Client: How does an antibody grip a site rich in alanine and glycine, with few large side chains to hold and both kinds of charge nearby? My target is a DUF4102 domain-containing protein from Methylobacterium.

Target sequence: MSLLNPTAALARAVAGVAAQGFVVVARNTRGDSVYLKPDGCTYALRISNHARTPKQRKNHPDAITSLVIRASTGPAQVDALVETALRNFAGERRKREGDRGGKNDEPAVP

Starting Fv: VH: QVQLVESGAEVKKPGSSVKVSCKASGGTFKKYTYSWVRQAPGRGLEWMGRFSPRFGILNYAQNFPGRVTITADKSTSTVYMELRSLTSDDTAVYYCARTYLFHRFDVWGQGTMVTVSS VL: AIRMTQSPSTLSASVGDRVTITCRASQTLDYYLAWYQQKPGKAPKLLIYDTSTLQSGVPSRFSGSGSGTEFTLTISSLQPDDFATYYCQQGSESAGVTFGQGTRLEIK

Folding the sequences together gives this model.
Amino acid sequence: MSLLNPTAALARAVAGVAAQGFVVVARNTRGDSVYLKPDGCTYALRISNHARTPKQRKNHPDAITSLVIRASTGPAQVDALVETALRNFAGERRKREGDRGGKNDEPAVP
Amino acid sequence: QVQLVESGAEVKKPGSSVKVSCKASGGTFKKYTYSWVRQAPGRGLEWMGRFSPRFGILNYAQNFPGRVTITADKSTSTVYMELRSLTSDDTAVYYCARTYLFHRFDVWGQGTMVTVSS
Amino acid sequence: AIRMTQSPSTLSASVGDRVTITCRASQTLDYYLAWYQQKPGKAPKLLIYDTSTLQSGVPSRFSGSGSGTEFTLTISSLQPDDFATYYCQQGSESAGVTFGQGTRLEIK
Repeated sequence: MSLLNPTAALARAVAGVAAQGFVVVARNTRGDSVYLKPDGCTYALRISNHARTPKQRKNHPDAITSLVIRASTGPAQVDALVETALRNFAGERRKREGDRGGKNDEPAVP
Repeated sequence: QVQLVESGAEVKKPGSSVKVSCKASGGTFKKYTYSWVRQAPGRGLEWMGRFSPRFGILNYAQNFPGRVTITADKSTSTVYMELRSLTSDDTAVYYCARTYLFHRFDVWGQGTMVTVSS
Repeated sequence: AIRMTQSPSTLSASVGDRVTITCRASQTLDYYLAWYQQKPGKAPKLLIYDTSTLQSGVPSRFSGSGSGTEFTLTISSLQPDDFATYYCQQGSESAGVTFGQGTRLEIK
């Protein structure tokens, strides 16, 4: 499989996260930083072609995980990066919600 | 071996509801996303909604406003779909289907025929 | 919602023929496309994902291509097992999934 350029790799990563039921809640003007949230969640996952700046941290304090894809990247590697980002997000979310309660506070299925 | 096994066929009256089950085996339940897709006789495929167990996320198709509820039981690795206020237009085969990261359904249940007639 | 329109709706062909089925999206897709084969009384079977990648166990006579709003499924030399209905499917970056209306491939 050929490498995806950074723009295409970003689009693939966004699609992978969205397929888990995350919704895009923000993009920067250039469209190369994307913020996604699970429904009803206060925390965001950031996917971008560039590193997070202090201004971006200030503007999006709810982004608790950031996936940065700067280089041309193969599809399988993009998928592995997405899986890692989803795992990290779940862990960071659990840590912050755990300060208020227990480890068993995963979102309940209705 | 990965399998999705659905509950048996149902015959329902208009105005009632139906609940179809889908038991997943051969994998980690929380690793995958589960969708419901239906097919009326002689018609195409219609996505109804999805459940993502990792985050407890539910998304519903807009074609079924307020009529679909998807639930799950993690202890039995089972996903459920309930469709309320049935009409004859809801006569269809109801499939559960699984994805990993993307909307590509590589594993399907055998389908559950629901017939709505008076 | 993104509408997916397949053409033709029905296609008659003979064993050995090359056939092409087209899927057109109502807007440019940010997400790659999948193709499914379905035989009567059976669940759909994934053939192709990410527009052109063959699912494991799918014969190499199947191929997919396209971008933007237009996508194709090609069978280079039809076999008897290929007479079925074919569906395209998109998943956008939003939570929605849409299938094409289907193309029934019949023996001539």

Consultant: Such surfaces generally offer shallow packing and exposed backbone. Here, a helix running through A11 to Q20 leads into a loop at G21, with R12, R27 and E83 among the charged residues. Every structure and binding effect we discuss is computed, not measured. Numbering is sequential along each chain; binder residues carry HC or LC, for heavy or light chain, and unprefixed residues are the target's.

Client: What happens with HC F51->Y and HC L58->W, in CDR-H2?

Consultant: Predicted binding is about the same, so the start remains the working design. Both positions shift along the target's tail: HC Y51 grazes D105 instead of packing on V109, and HC W58 exchanges P110 for E106 and P107. New hydrogen bonds elsewhere, to G21 and R93, bring no net advantage.

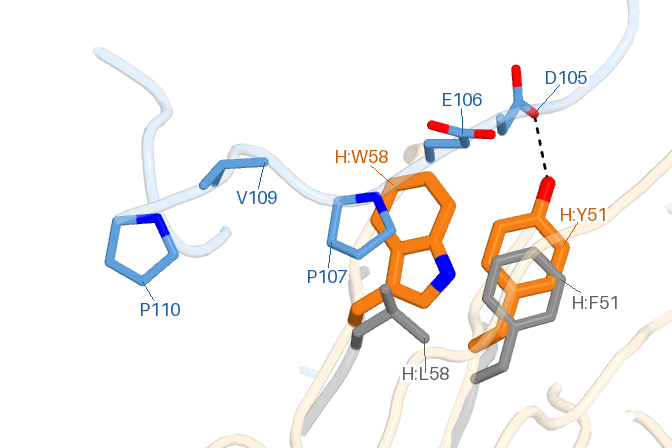
HC F51->Y and HC L58->W near D105, E106, P107, V109 and P110, with old side chains gray, new ones orange and target residues blue. Each close-up shows one of several predicted models, with close polar atoms joined by dashes; a bond that most other predictions lack is treated as absent in the text.

Client: And LC S94->D, in CDR-L3?

Consultant: It ties in silico and is set aside. Neither serine nor aspartate makes steady contact with the target.

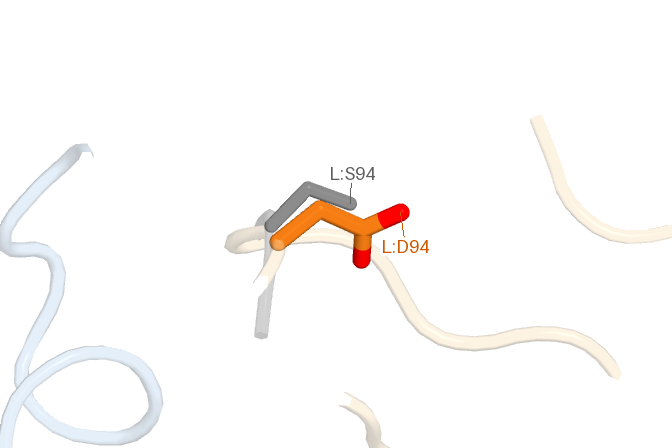
LC S94->D, with no target residue close enough to draw.

Client: What about HC G56->D, in CDR-H2?

Consultant: Modelled binding hardly moves, so glycine stays. This position has no lasting target contact before or after the swap.

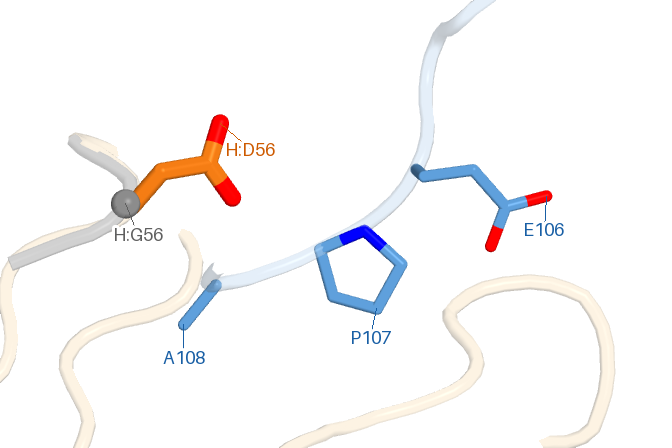
HC G56->D near E106, P107 and A108.

Client: Suppose HC F102->L in CDR-H3 comes with LC D30->F in CDR-L1?

Consultant: That candidate is predicted to bind more tightly and becomes the working design. Leucine keeps R12 and A15 but gives up G16 and D79, while the new phenylalanine rests against A11, which aspartate only grazed. HC N59 also gains packing and a hydrogen bond at the G21 backbone. A nonpolar ring plausibly suits alanine better than a carboxylate does, but neither swap can be credited alone.

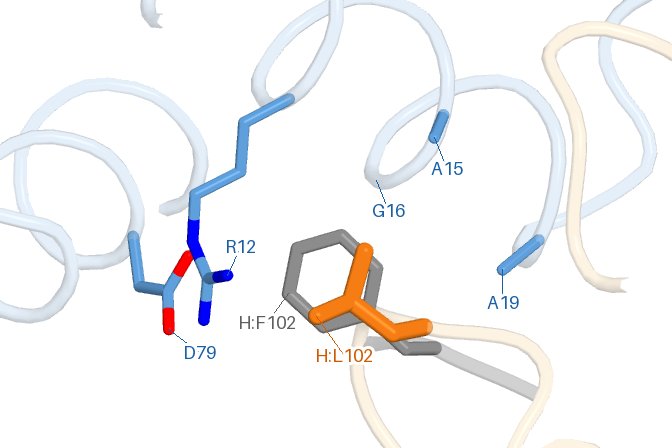
HC F102->L with R12, A15, G16, A19 and D79.

Client: How does LC Y32->R fare, in CDR-L1?

Consultant: It underperforms in silico, so tyrosine stays. Arginine preserves the hydrogen bond to the R12 backbone, but loses A11 and brings positive charge close to R12. HC L102 also loses A15. Repulsion and poorer packing probably both contribute.

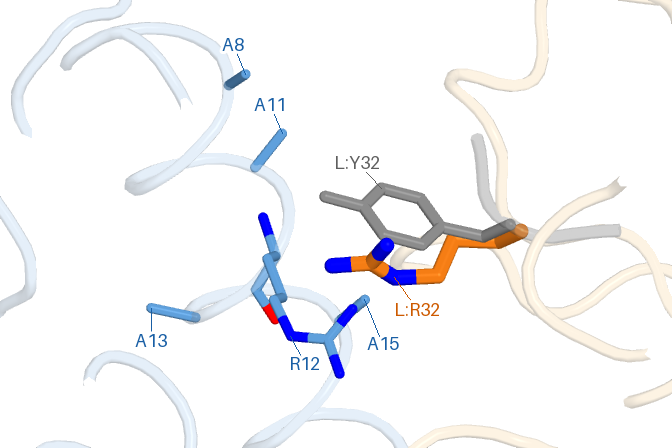
LC Y32->R beside A11, R12 and A15.

Client: And HC R54->S with HC I57->L, in CDR-H2?

Consultant: The pair is predicted to bind more weakly and is dropped. Serine forfeits the salt bridge to E83, whereas leucine covers G21, F22 and P38 as isoleucine does. The missing bridge is the likelier cause, though it is not isolated.

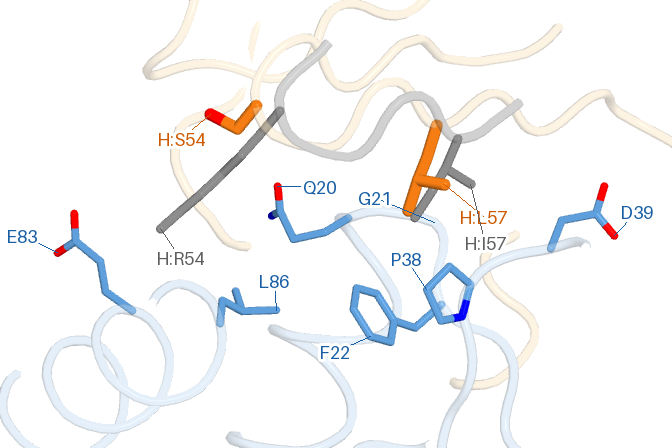
HC R54->S and HC I57->L with G21, F22, P38 and E83.

Client: What does HC I57->A do alone?

Consultant: It outperforms the working design in silico and is carried forward. Alanine keeps G21 and P38 while releasing F22. Hydrogen bonds appear from HC T33 to the A19 backbone and from the HC F55 backbone to R93, suggesting that less bulk lets the loop settle differently.

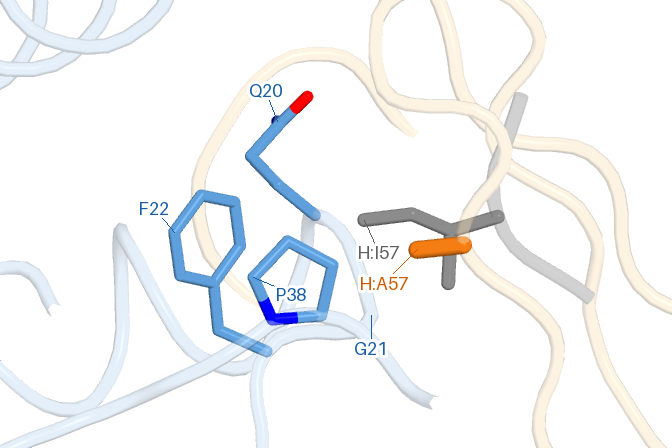
HC I57->A beside Q20, G21, F22 and P38.

Client: What about HC S52->H in CDR-H2 with HC Y100->E in CDR-H3?

Consultant: Predicted binding is weaker, and neither is kept. Histidine bonds to Q20, but serine's bond to the Q20 backbone goes. Glutamate loses the hydrogen bond that tyrosine's backbone makes to Q20 and sits near E83, where like charges probably repel.

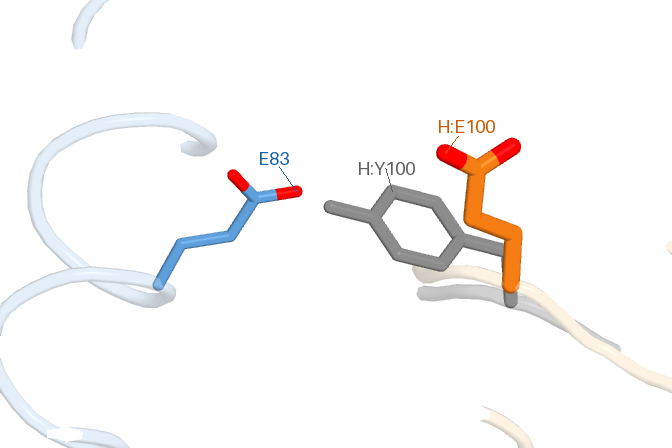
HC Y100->E near E83.

Client: And HC A57->G?

Consultant: It comes out level in silico, so alanine stays. Packing on G21 and P38 fades to a light touch, while hydrogen bonds around A18, A19 and Q20 rearrange, perhaps compensating.

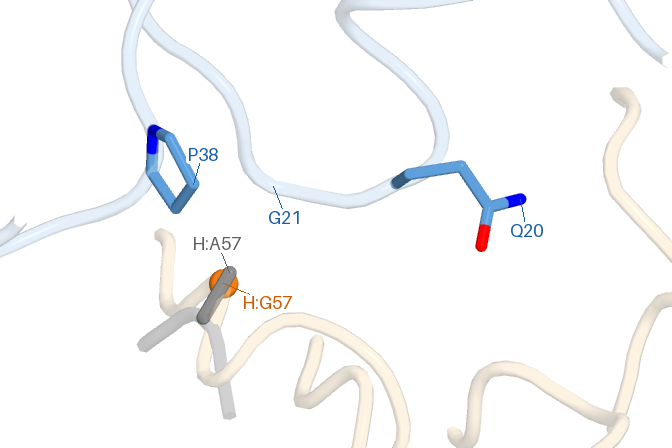
HC A57->G with Q20, G21 and P38.

Client: What comes of LC S92->D, in CDR-L3?

Consultant: Computed binding is essentially unchanged, and serine remains. Either residue merely brushes A15 and A18.

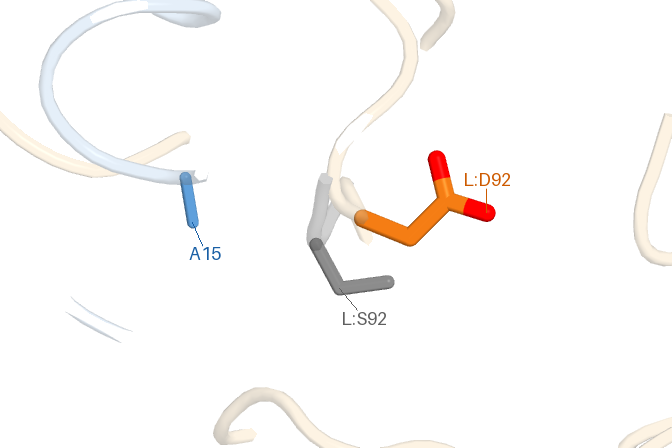
LC S92->D near A15.

Client: And its neighbour, LC E93->I?

Consultant: This candidate is predicted to bind more weakly and is discarded. Glutamate packs against A11 and V14 and forms a salt bridge with R27. Isoleucine only skims the area and cannot pair with that charge, which likely explains the loss.

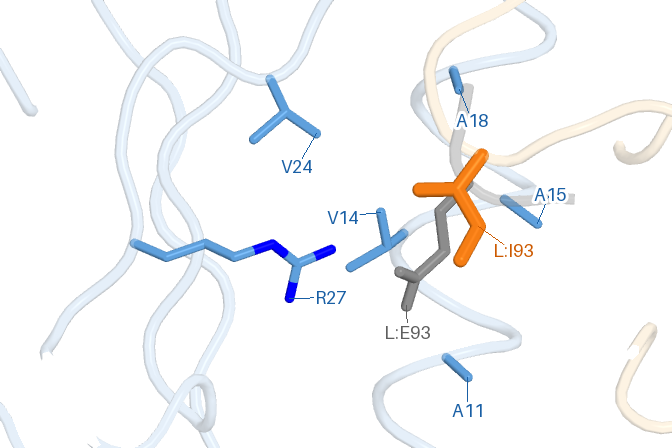
LC E93->I with A11, V14, A18, V24 and R27.

Client: How about HC Y100->N together with LC L29->G, in CDR-L1?

Consultant: Together they outperform in silico, giving a new working design. Asparagine retains the backbone hydrogen bond to Q20, and LC position 29 has no steady contact either way. Elsewhere, HC H103 takes over from HC T33 in bonding to the A19 backbone, and LC F30 spreads onto R12 and A15. The benefit looks indirect and could come from either swap.

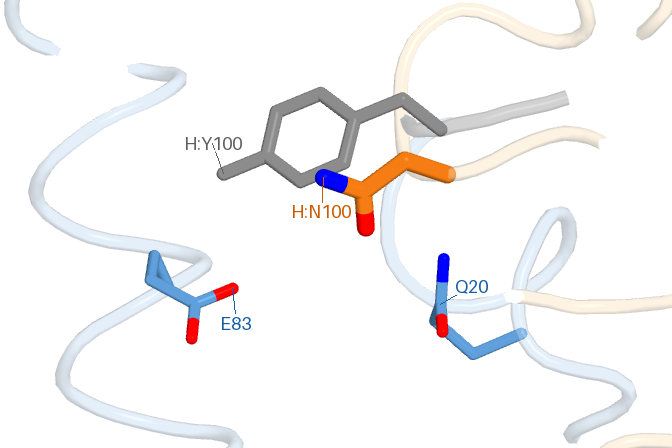
HC Y100->N with Q20 and E83.

Client: What about HC F55->K and HC N59->Y, in CDR-H2?

Consultant: They are predicted to bind far more weakly and are rejected. In the working design, HC F55 lies against Q20, F22, L86 and F89, and HC N59 bonds to the G21 backbone. The candidate cannot be placed reliably, so its contacts are unknown, though lysine seems ill suited to that largely hydrophobic patch.

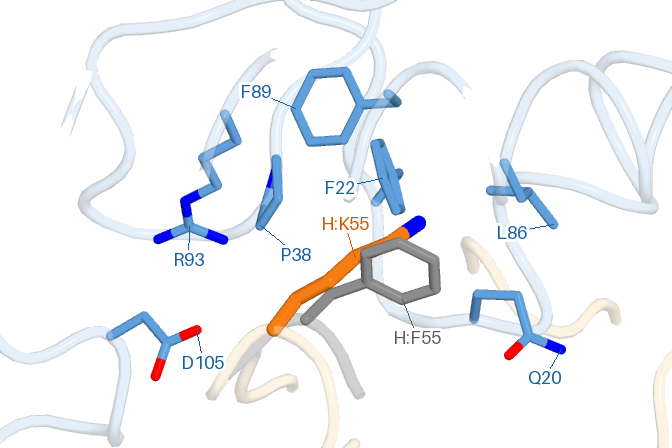
HC F55->K laid onto the earlier design's pose, near Q20, F22, L86 and F89.

Client: And HC L58->V with HC N59->E?

Consultant: This pair underperforms by a wide margin in silico, so neither stays. Valine packs more closely on D39, but glutamate loses asparagine's hydrogen bond to the G21 backbone, and HC H103 loses its bond to A19. Unlike an amide, a carboxylate cannot donate a hydrogen bond, which may matter here.

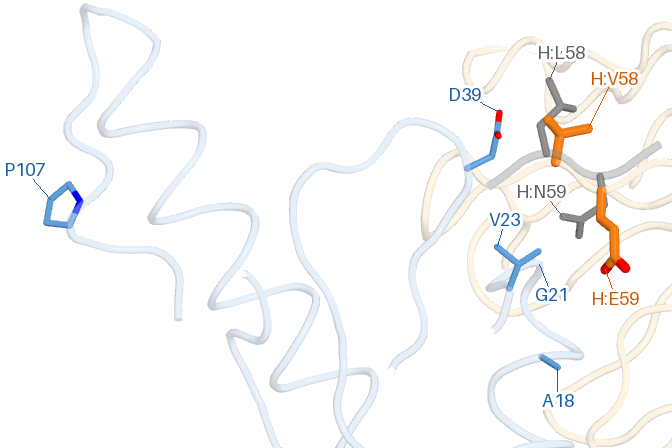
HC L58->V and HC N59->E near A18, G21 and D39.

Client: What of HC L58->A with LC G91->L, in CDR-L3?

Consultant: Weaker binding is predicted, and the working design stands. Alanine grazes G21 rather than D39, and leucine just reaches A15, where glycine has no steady contact. Hydrogen bonds from HC F55, HC N100 and HC H103 disappear, despite new contacts through HC R50.

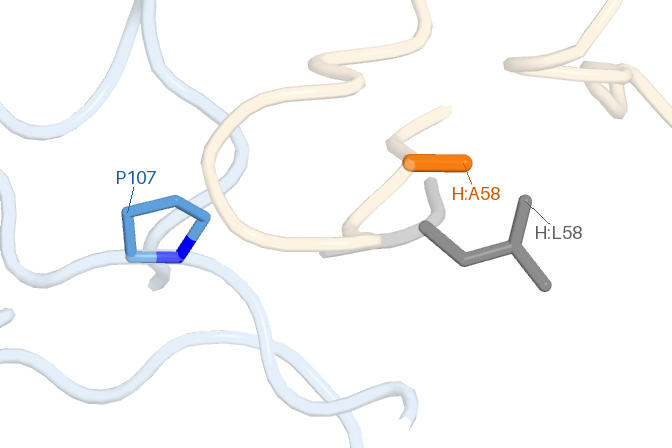
HC L58->A near P107.

Client: And HC F55->D with HC T99->M, in CDR-H3?

Consultant: The candidate underperforms severely in silico and is dropped. No dependable binding arrangement emerges. HC T99 has no steady target contact to lose, so suspicion falls on putting charge against F22, L86 and F89, although methionine could also disturb its own loop.

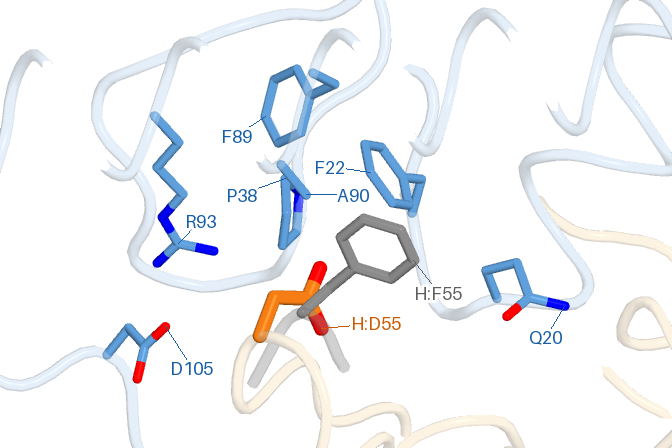
HC F55->D laid onto the earlier design's pose, near F22, F89 and R93.

Client: How do LC D50->Q, in CDR-L2, and LC S92->V fare?

Consultant: They are predicted to bind much more weakly and are not adopted. Glutamine still touches R12 but loses the salt bridge, apparently a greater cost than any relief from aspartate's proximity to D79. Valine only brushes A18, and LC F30 slips off R12 and A15. The two swaps' effects cannot be separated.

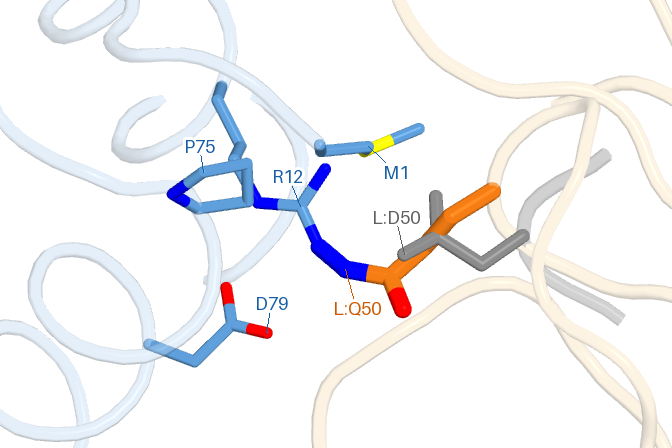
LC D50->Q with R12, P75 and D79.

Client: What about LC G91->L by itself?

Consultant: It underperforms in silico, so glycine stays. Leucine gains packing on A19, but HC H103 loses its bond to the A15 backbone, and LC F30 loses R12 and A15. Added bulk seems to displace neighbouring contacts, which also fits the earlier pair containing this swap.

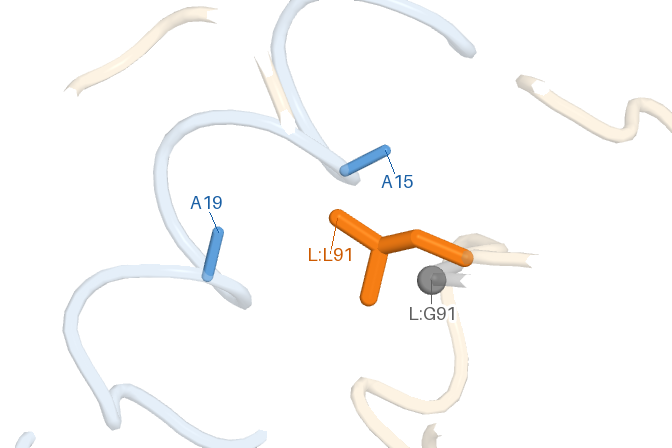
LC G91->L beside A15 and A19.

Client: Which design comes out best overall?

Consultant: The one carrying HC I57->A, HC Y100->N, HC F102->L, LC L29->G and LC D30->F. It is predicted to bind far more tightly than the start, with a confidently modelled interface.

Final sequences: VH: QVQLVESGAEVKKPGSSVKVSCKASGGTFKKYTYSWVRQAPGRGLEWMGRFSPRFGALNYAQNFPGRVTITADKSTSTVYMELRSLTSDDTAVYYCARTNLLHRFDVWGQGTMVTVSS VL: AIRMTQSPSTLSASVGDRVTITCRASQTGFYYLAWYQQKPGKAPKLLIYDTSTLQSGVPSRFSGSGSGTEFTLTISSLQPDDFATYYCQQGSESAGVTFGQGTRLEIK

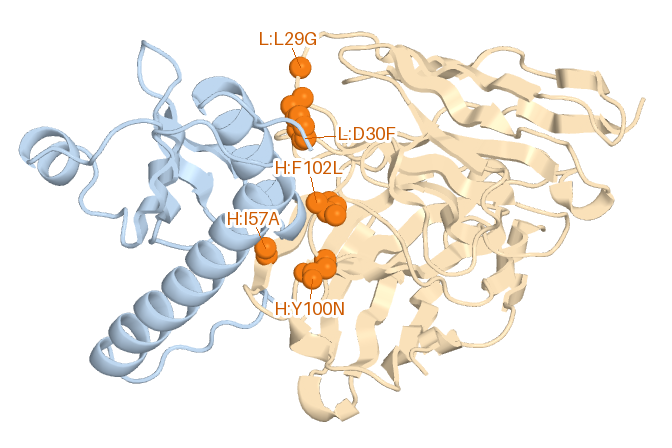
The whole final complex, with the target pale blue, the binder pale orange and side chains that differ from the start as orange spheres.

Client: So what does this target want from a binder?

Consultant: The predictions favor aromatic rings on its nonpolar surfaces: HC F55 against F22, L86 and F89, and LC F30 and LC Y32 along the helix from A11 to G16. They favor hydrogen bonds to exposed backbone, from HC N59 to G21 and from HC H103 to A15 and A19. They also favor complementary charges, pairing HC R54 with E83, LC D50 with R12 and LC E93 with R27, though only the last is probed by a lone swap.

Small residues are preferred at HC position 57 and LC position 91. The changes to avoid, on these predictions, are adding positive charge beside R12, negative charge beside E83, charge in the hydrophobic patch, or bulk that gains a contact at its neighbours' expense.